Designing a minibinder for a KTSC domain-containing protein

Target sequence: MEPRWTHLTSSLLEAVAYDPAERRLRIRFRSGAIYDYDGVPPVVYDELLAAPSKGGYFSEYIRPEYSYRRVRGAEEGMPTTAR

Starting binder, 94 residues: SLADQIAYYFKLLGENVGNPEAQEEIAQKLLELLKELEKEADPKTFEAFKKSIAKKFGIPVKNVDDLKVVLINIKSEEGVDEFFMTLIDYFNMV

Modelled complex:
């Protein structure tokens, strides 16, 4: 099944998409920028979704811990899952 | 809302990196919004944010007006994103 964008209730994060096979977390920021975060365990994705402050969780547990790249061009909005 | 307007102008800034006149105009709008944020934010949090920006971009930030100097000197989309993510670091936890 392809994951879809999960919209967040957050002042600064718009949506996320997670590929568990690749352990890749894609984040769309409310500024329109999209970043992929590599090696994100499924439990971290679940905790982000459950966090009372999505931006707070991102800032504390994701931004400093995982390598990332900015997603550009035709890759924007593409599903992140292989399964 | 203030968050929506900030996000919109960061989008525009990213689209206009490398165009000095557009970047200046967008940075002025962002400065106005950042002054509104300063009025509503915890003062210690806003001070910490200014120090983090100054460290990350290598430009002194004594007062909120100096944030415009940082914004006009950003040379890449990644730099724009770093500034915006630093806002998340300090103000999405309030």
């Amino acid at each position: 099944m392809e994951p879809r964008w999960t919209h967040l209730t957050s002042s600064l994060l718009e949506a996320v998409a997670y590929d568990p096979a690749e352990r890749r977390l894609r984040i769309r920021f409310r500024s329109g920028a999209i970043y992929d975060y590599d090696g994100v365990p499924p439990v971290v994705y679940d905790e982000l979704l459950a966090a009372p402050s999505k931006g707070g969780y991102f800032s504390e547990y994701i931004r400093p811990e995982y390598s990332y790249r900015r997603v550009r061009g035709a890759e924007e909005g593409m599903p992140t899952t292989a399964r | 809302s203030l968050a929506d307007q900030i996000a919109y102008y960061f989008k525009l800034l990213g689209e206009n990196v490398g165009n000095p006149e557009a970047q200046e105009e967008i940075a002025q709008k962002l400065l106005e919004l950042l002054k509104e944020l300063e009025k509503e934010a915890d003062p210690k949090t806003f001070e910490a944010f200014k120090k983090s920006i100054a460290k990350k971009f290598g430009i002194p930030v004594k007062n909120v007006d100096d944030l415009k100097v940082v914004l006009i000197n950003i040379k890449s989309e990644e730099g724009v994103d770093e500034f915006f993510m630093t806002l998340i670091d300090y103000f999405n936890m309030v």

The target's site combines a hydrophobic patch (L12, F29, Y35), several arginines (R30, R63, R70, R72) and serine-rich loops. The binder meets it mainly with its fifth helix, supported by its first. All structures and binding outcomes here are computed, not measured.

Each candidate is compared with the template, the best design so far, which stays in place unless a candidate outranks it. Substitutions always refer to the binder.

What does E77R/L87Q do? Binder E77 forms salt bridges with target R70 and R72, while L87 has no steady target contact. The candidate ranks lower, with no reliable pose. An arginine facing arginines suggests repulsion, though L87Q may contribute.

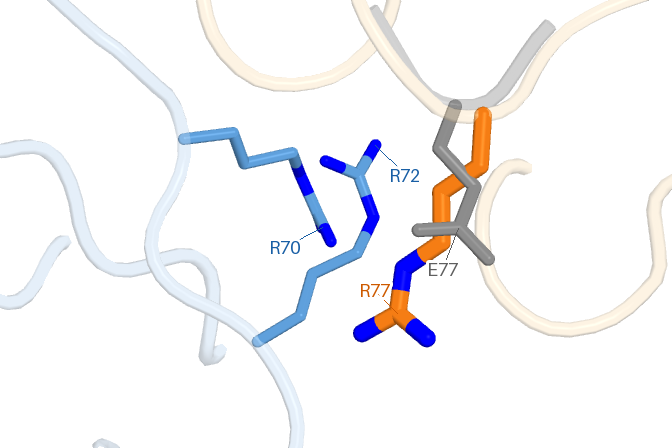
E77R near target R70 and R72, overlaid on the earlier pose, with the old side chain gray, the new one orange and target residues blue. Here and below, any dashes link polar atoms that lie close in one sampled model; only those that persist from model to model count as bonds in the text.

Can E77Y, an uncharged aromatic, stand in for those same salt bridges? It is predicted to bind worse, and its placement is uncertain. Together with the previous candidate, this suggests that the position needs its negative charge.

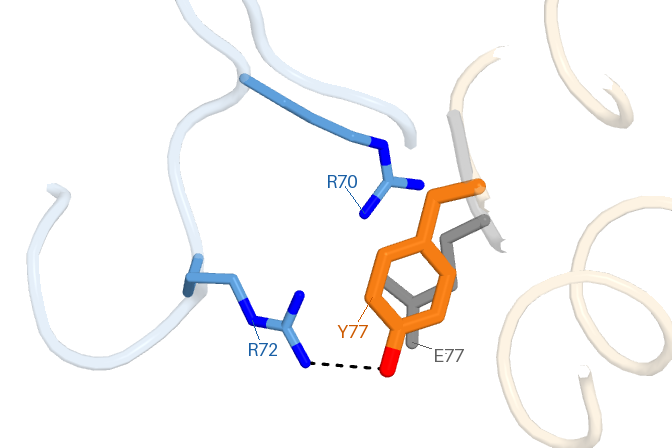
E77Y beside target R70 and R72.

How does D4Y/F84Q fare? Binder D4 pairs with target R30, and F84 rests against target L12 and S31. This candidate ranks lower and has no dependable binding geometry. Losing either the charge pair or the hydrophobic ring could be responsible.

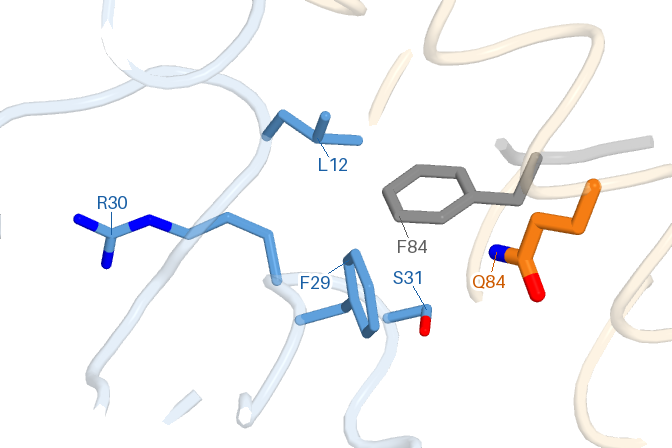
F84Q with target L12, F29, R30 and S31.

What about F10R, where the binder's phenylalanine only grazes target S31? A weaker binder is expected, with no clear pose. So slight a contact does not explain the result; the ring may support the binder's own fold.

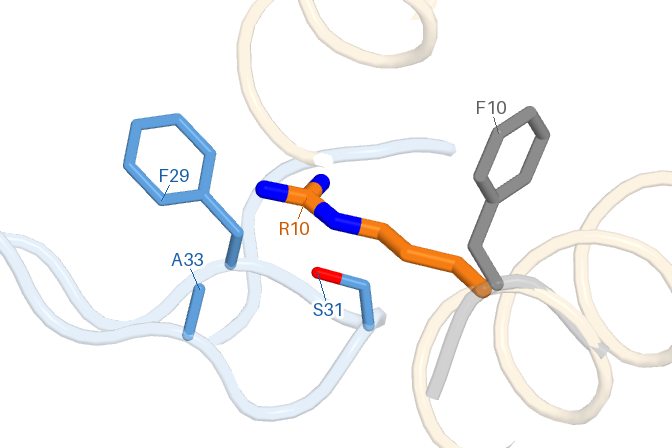
F10R, overlaid on the earlier pose, near target F29, S31 and A33.

What follows from A7F/E78L? Binder A7 sits against target R30, while E78 lies along target R70 and pairs with R72. The candidate ranks lower and cannot be placed with confidence. Crowding at position 7 and lost charge at 78 are both plausible causes.

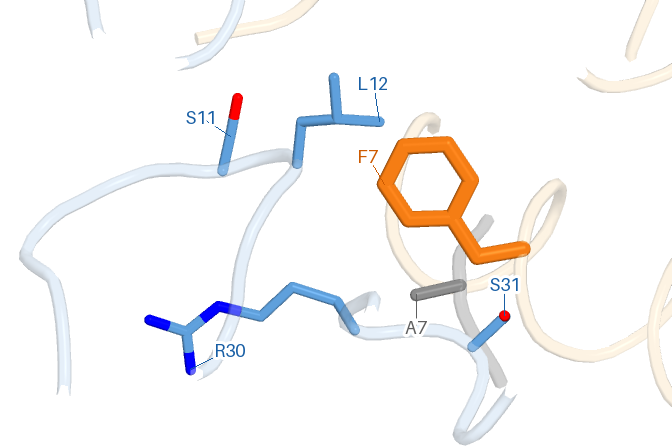
A7F among target S11, L12, R30 and S31.

Does the conservative substitution M85L matter? The binder's methionine nestles against target F29, Y35 and R63. Binding is predicted to be worse, and the pose is unresolved. Leucine is also hydrophobic, but its shorter, branched shape may fit less well than flexible methionine.

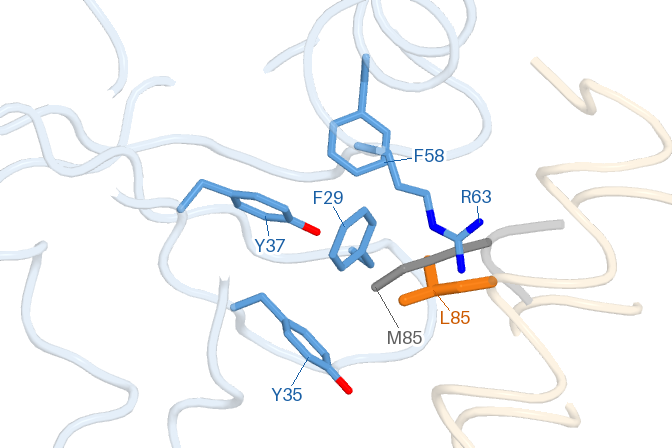
M85L with target F29, Y35 and R63.

And M85E, which puts a charge in that same contact with target F29, Y35 and R63? It ranks lower, without a trustworthy pose. Glutamate could in principle pair with R63, but burying it against aromatic rings is probably costly. The position seems to need both methionine's shape and its nonpolar character.

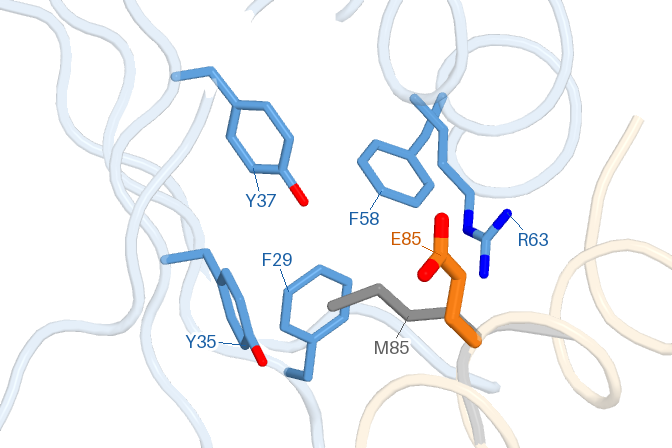
M85E, overlaid on the earlier pose, near target F29, Y35 and R63.

Where does E78K/E82Y lead? Binder E78 and E82 form salt bridges with target R72 and R63, respectively. The candidate is expected to be a weaker binder, and no convincing pose emerges. Reversing one charge and removing another probably suits this positive surface poorly, though their effects cannot be separated.

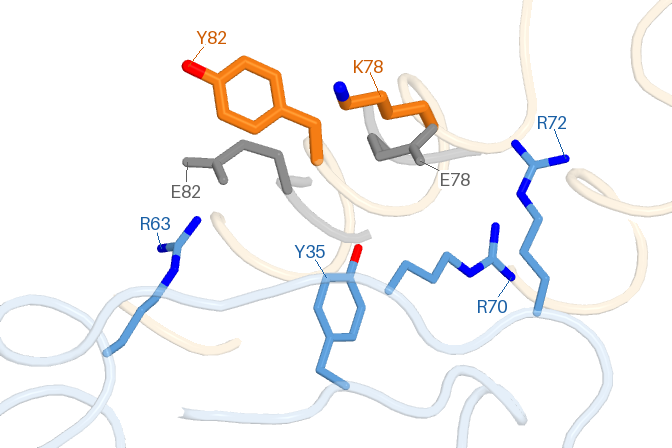
E78K/E82Y with target Y35, R63, R70 and R72.

What if the substitutions are F10M/M85L? Binder F10 brushes target S31, and M85 lies against target F29, Y35 and R63. The pair ranks lower, with its docking in doubt. M85L does so alone, so this says little about F10M.

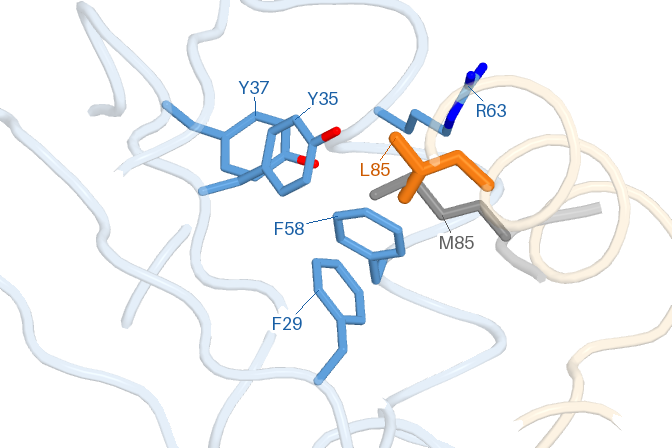
M85L beside target F29, Y35 and R63.

What comes of G14R/V94D, at two binder positions without steady target contacts? The candidate is predicted to bind better and becomes the template. At the binder's C-terminus, D94 hydrogen-bonds to target S10 and the backbone of S11, K54 and G55. Binder R14 rests on target A33, though close to the like charge of R70. Meanwhile, binder E78 switches its salt bridge from target R72 to R70, and binder D81 loses its bridge to R70.

Aspartate accepts hydrogen bonds from hydroxyls and backbone amides, which valine's side chain cannot do. That makes D94 a plausible source of the gain, although neither substitution is tested alone.

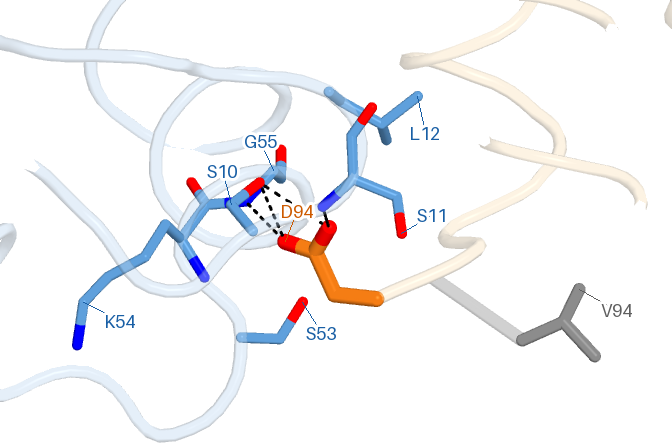
V94D with target S10, S11, S53, K54 and G55, the old binder overlaid on the new pose.

How does this template respond to E77D/D81F? Binder E77 pairs with target R70, while D81 touches and hydrogen-bonds to target Y35. The candidate ranks far lower, and its pose is unreliable. Aspartate keeps the charge at 77 but shortens its reach, and phenylalanine at 81 trades a hydrogen bond for bulk. Either could hurt.

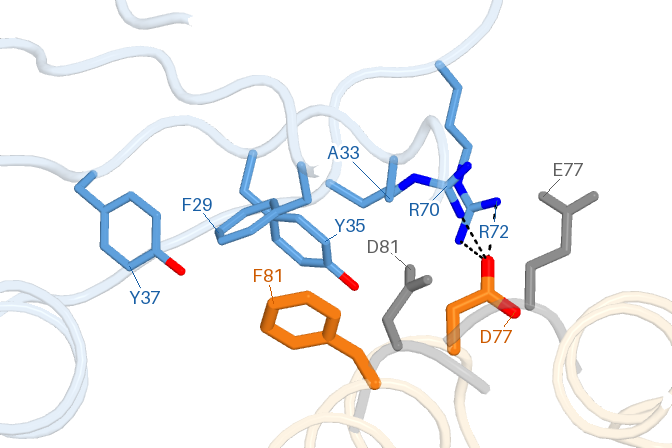
E77D/D81F near target Y35, R70 and R72.

What does the added hydroxyl of F84Y do? In this template, binder F84 fits against target L12, F29 and S31. Predicted binding is much worse, with no well-defined pose. The hydroxyl may lack room or a hydrogen-bond partner. Like the earlier glutamine, it brings polarity into a largely hydrophobic contact.

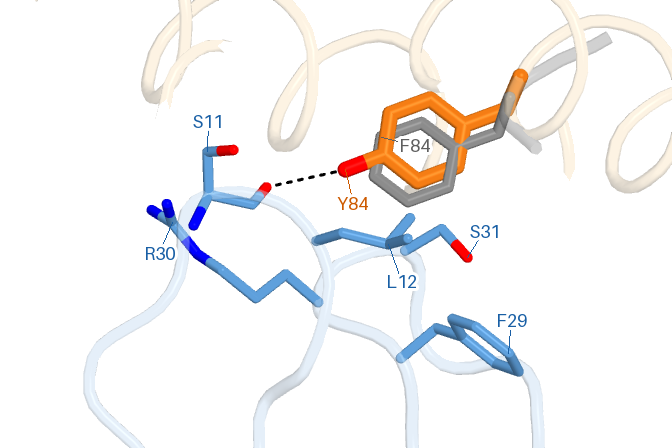
F84Y among target L12, F29, R30 and S31.

What is the effect of K11R/R14E? Binder K11 touches target S31, and binder R14 lies on target A33 near R70. The candidate ranks higher, and both substitutions carry forward. Binder E14 now forms a salt bridge with target R70. Binder R11 keeps the S31 contact, pairs with the target's own E14 and hydrogen-bonds to the backbone of target R30. Binder E78 returns from target R70 to R72, and binder D81 regains its bridge to R70. Turning repulsion into attraction at position 14 probably helps, but R11 may share the credit.

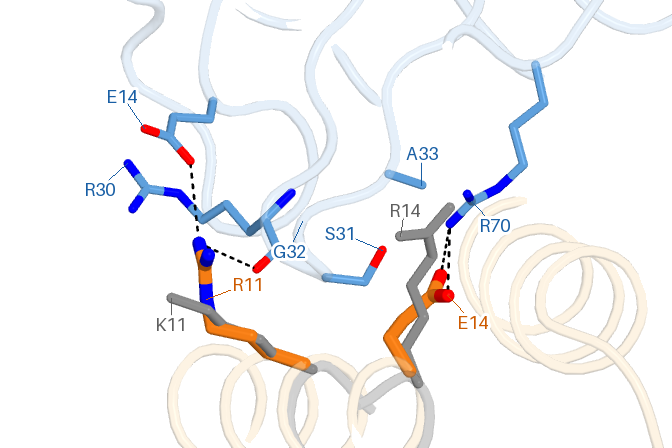
K11R/R14E with target E14, R30, S31, A33 and R70.

What happens with I88G, which removes a side chain lying against target L12, F29 and G55? The candidate is expected to be a stronger binder and takes over as the template. Glycine only skims target L12 and S59. Elsewhere, binder D4 regains its salt bridge with target R30, binder F84 trades target F29 for R30, and binder D94 adds a hydrogen bond to target S11. Binder D89 loses a backbone hydrogen bond involving target S59.

Glycine usually destabilizes helices, and its own contacts do not explain the gain. Removing bulk may let the surrounding residues settle more favorably.

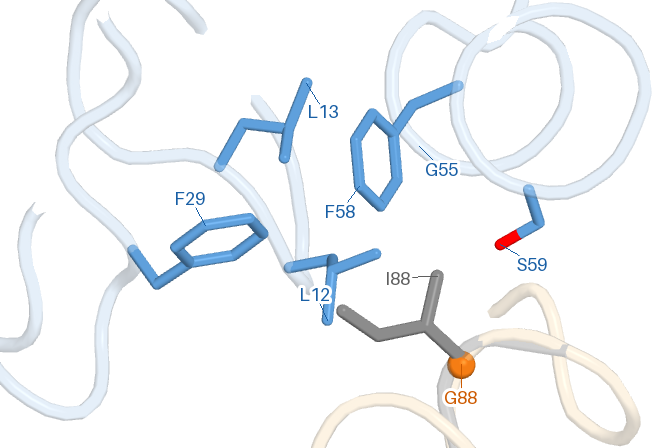
I88G near target L12, F29, G55 and S59.

How does R11Y/T86V compare? In the current template, binder R11's steady contact is with target S31 alone, and T86 lightly touches target R63. The candidate ranks lower. Y11 and V86 keep those same contacts, so the reason is unclear, although both substitutions make the surface less polar.

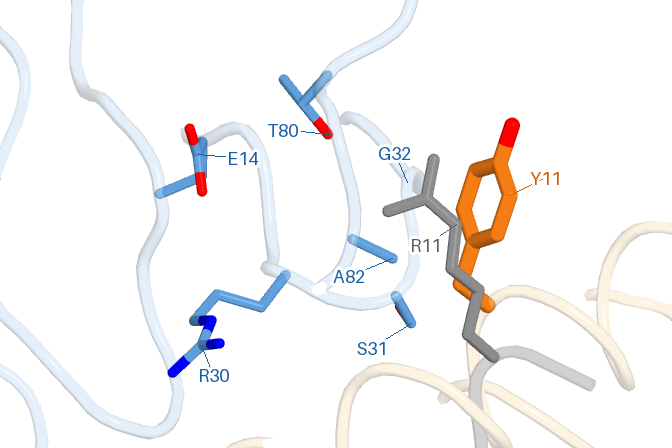
R11Y with target E14, R30 and S31.

What does F10R/N92Y bring? Binder F10 has only marginal contact with target S31, while N92, in the binder's tail, hydrogen-bonds to target S53. The candidate is predicted to bind far worse, and its position on the target is uncertain. F10R alone ranks lower on the starting design, so the cost of replacing N92 with a bulky ring is unknown.

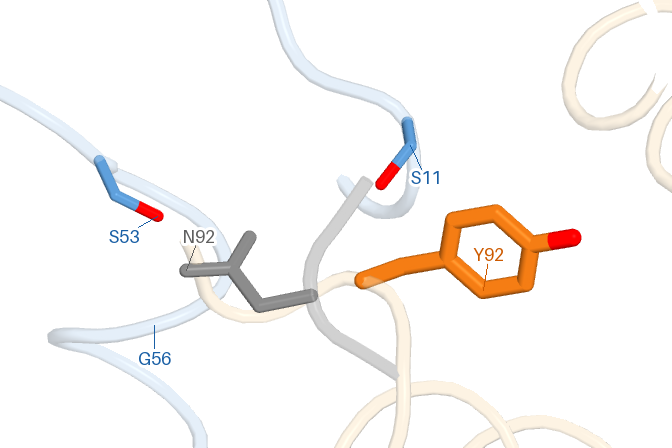
N92Y, overlaid on the earlier pose, near target S11, S53 and G56.

The best design overall is the template carrying K11R/G14E/I88G/V94D. It ranks far higher than the start and has a confidently predicted interface.

Final binder sequence: SLADQIAYYFRLLEENVGNPEAQEEIAQKLLELLKELEKEADPKTFEAFKKSIAKKFGIPVKNVDDLKVVLINIKSEEGVDEFFMTLGDYFNMD

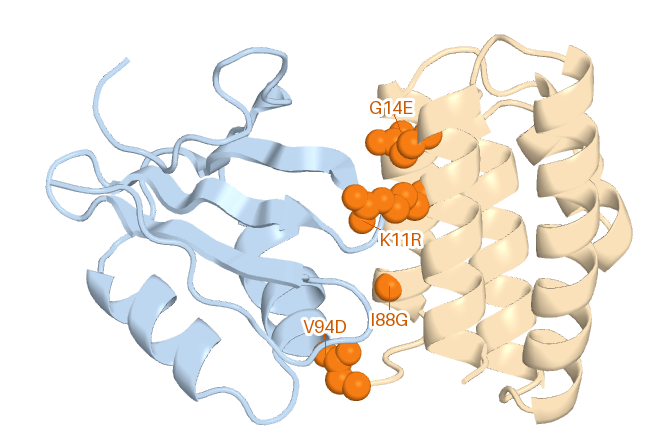
The final complex, with the target pale blue, the binder pale orange and side chains that differ from the start as orange spheres.

The predictions favor a binder that meets this target's arginines with acidic side chains. Binder E14, E77 and D81 pair with target R70, binder E77 and E78 with R72, binder E82 and D89 with R63, and binder D4 with R30. At the hydrophobic patch, they favor the binder's nonpolar F84 ring and flexible M85, with glycine preferred over isoleucine at 88. In the binder's tail, they favor small hydrogen-bonding side chains: N92 at target S53, and D94 at the target's S10–S11 loop and K54–G55 backbone. Binder A7 and R11 complete the interface at target R30 and S31.

The predictions argue against removing the charge at binder position 77, adding polarity at 84, using leucine or glutamate at 85, or placing arginine at 10. These warnings rest on single substitutions, as does the preference for G88. The other preferences are less certain because they come from paired substitutions or modelled contacts alone.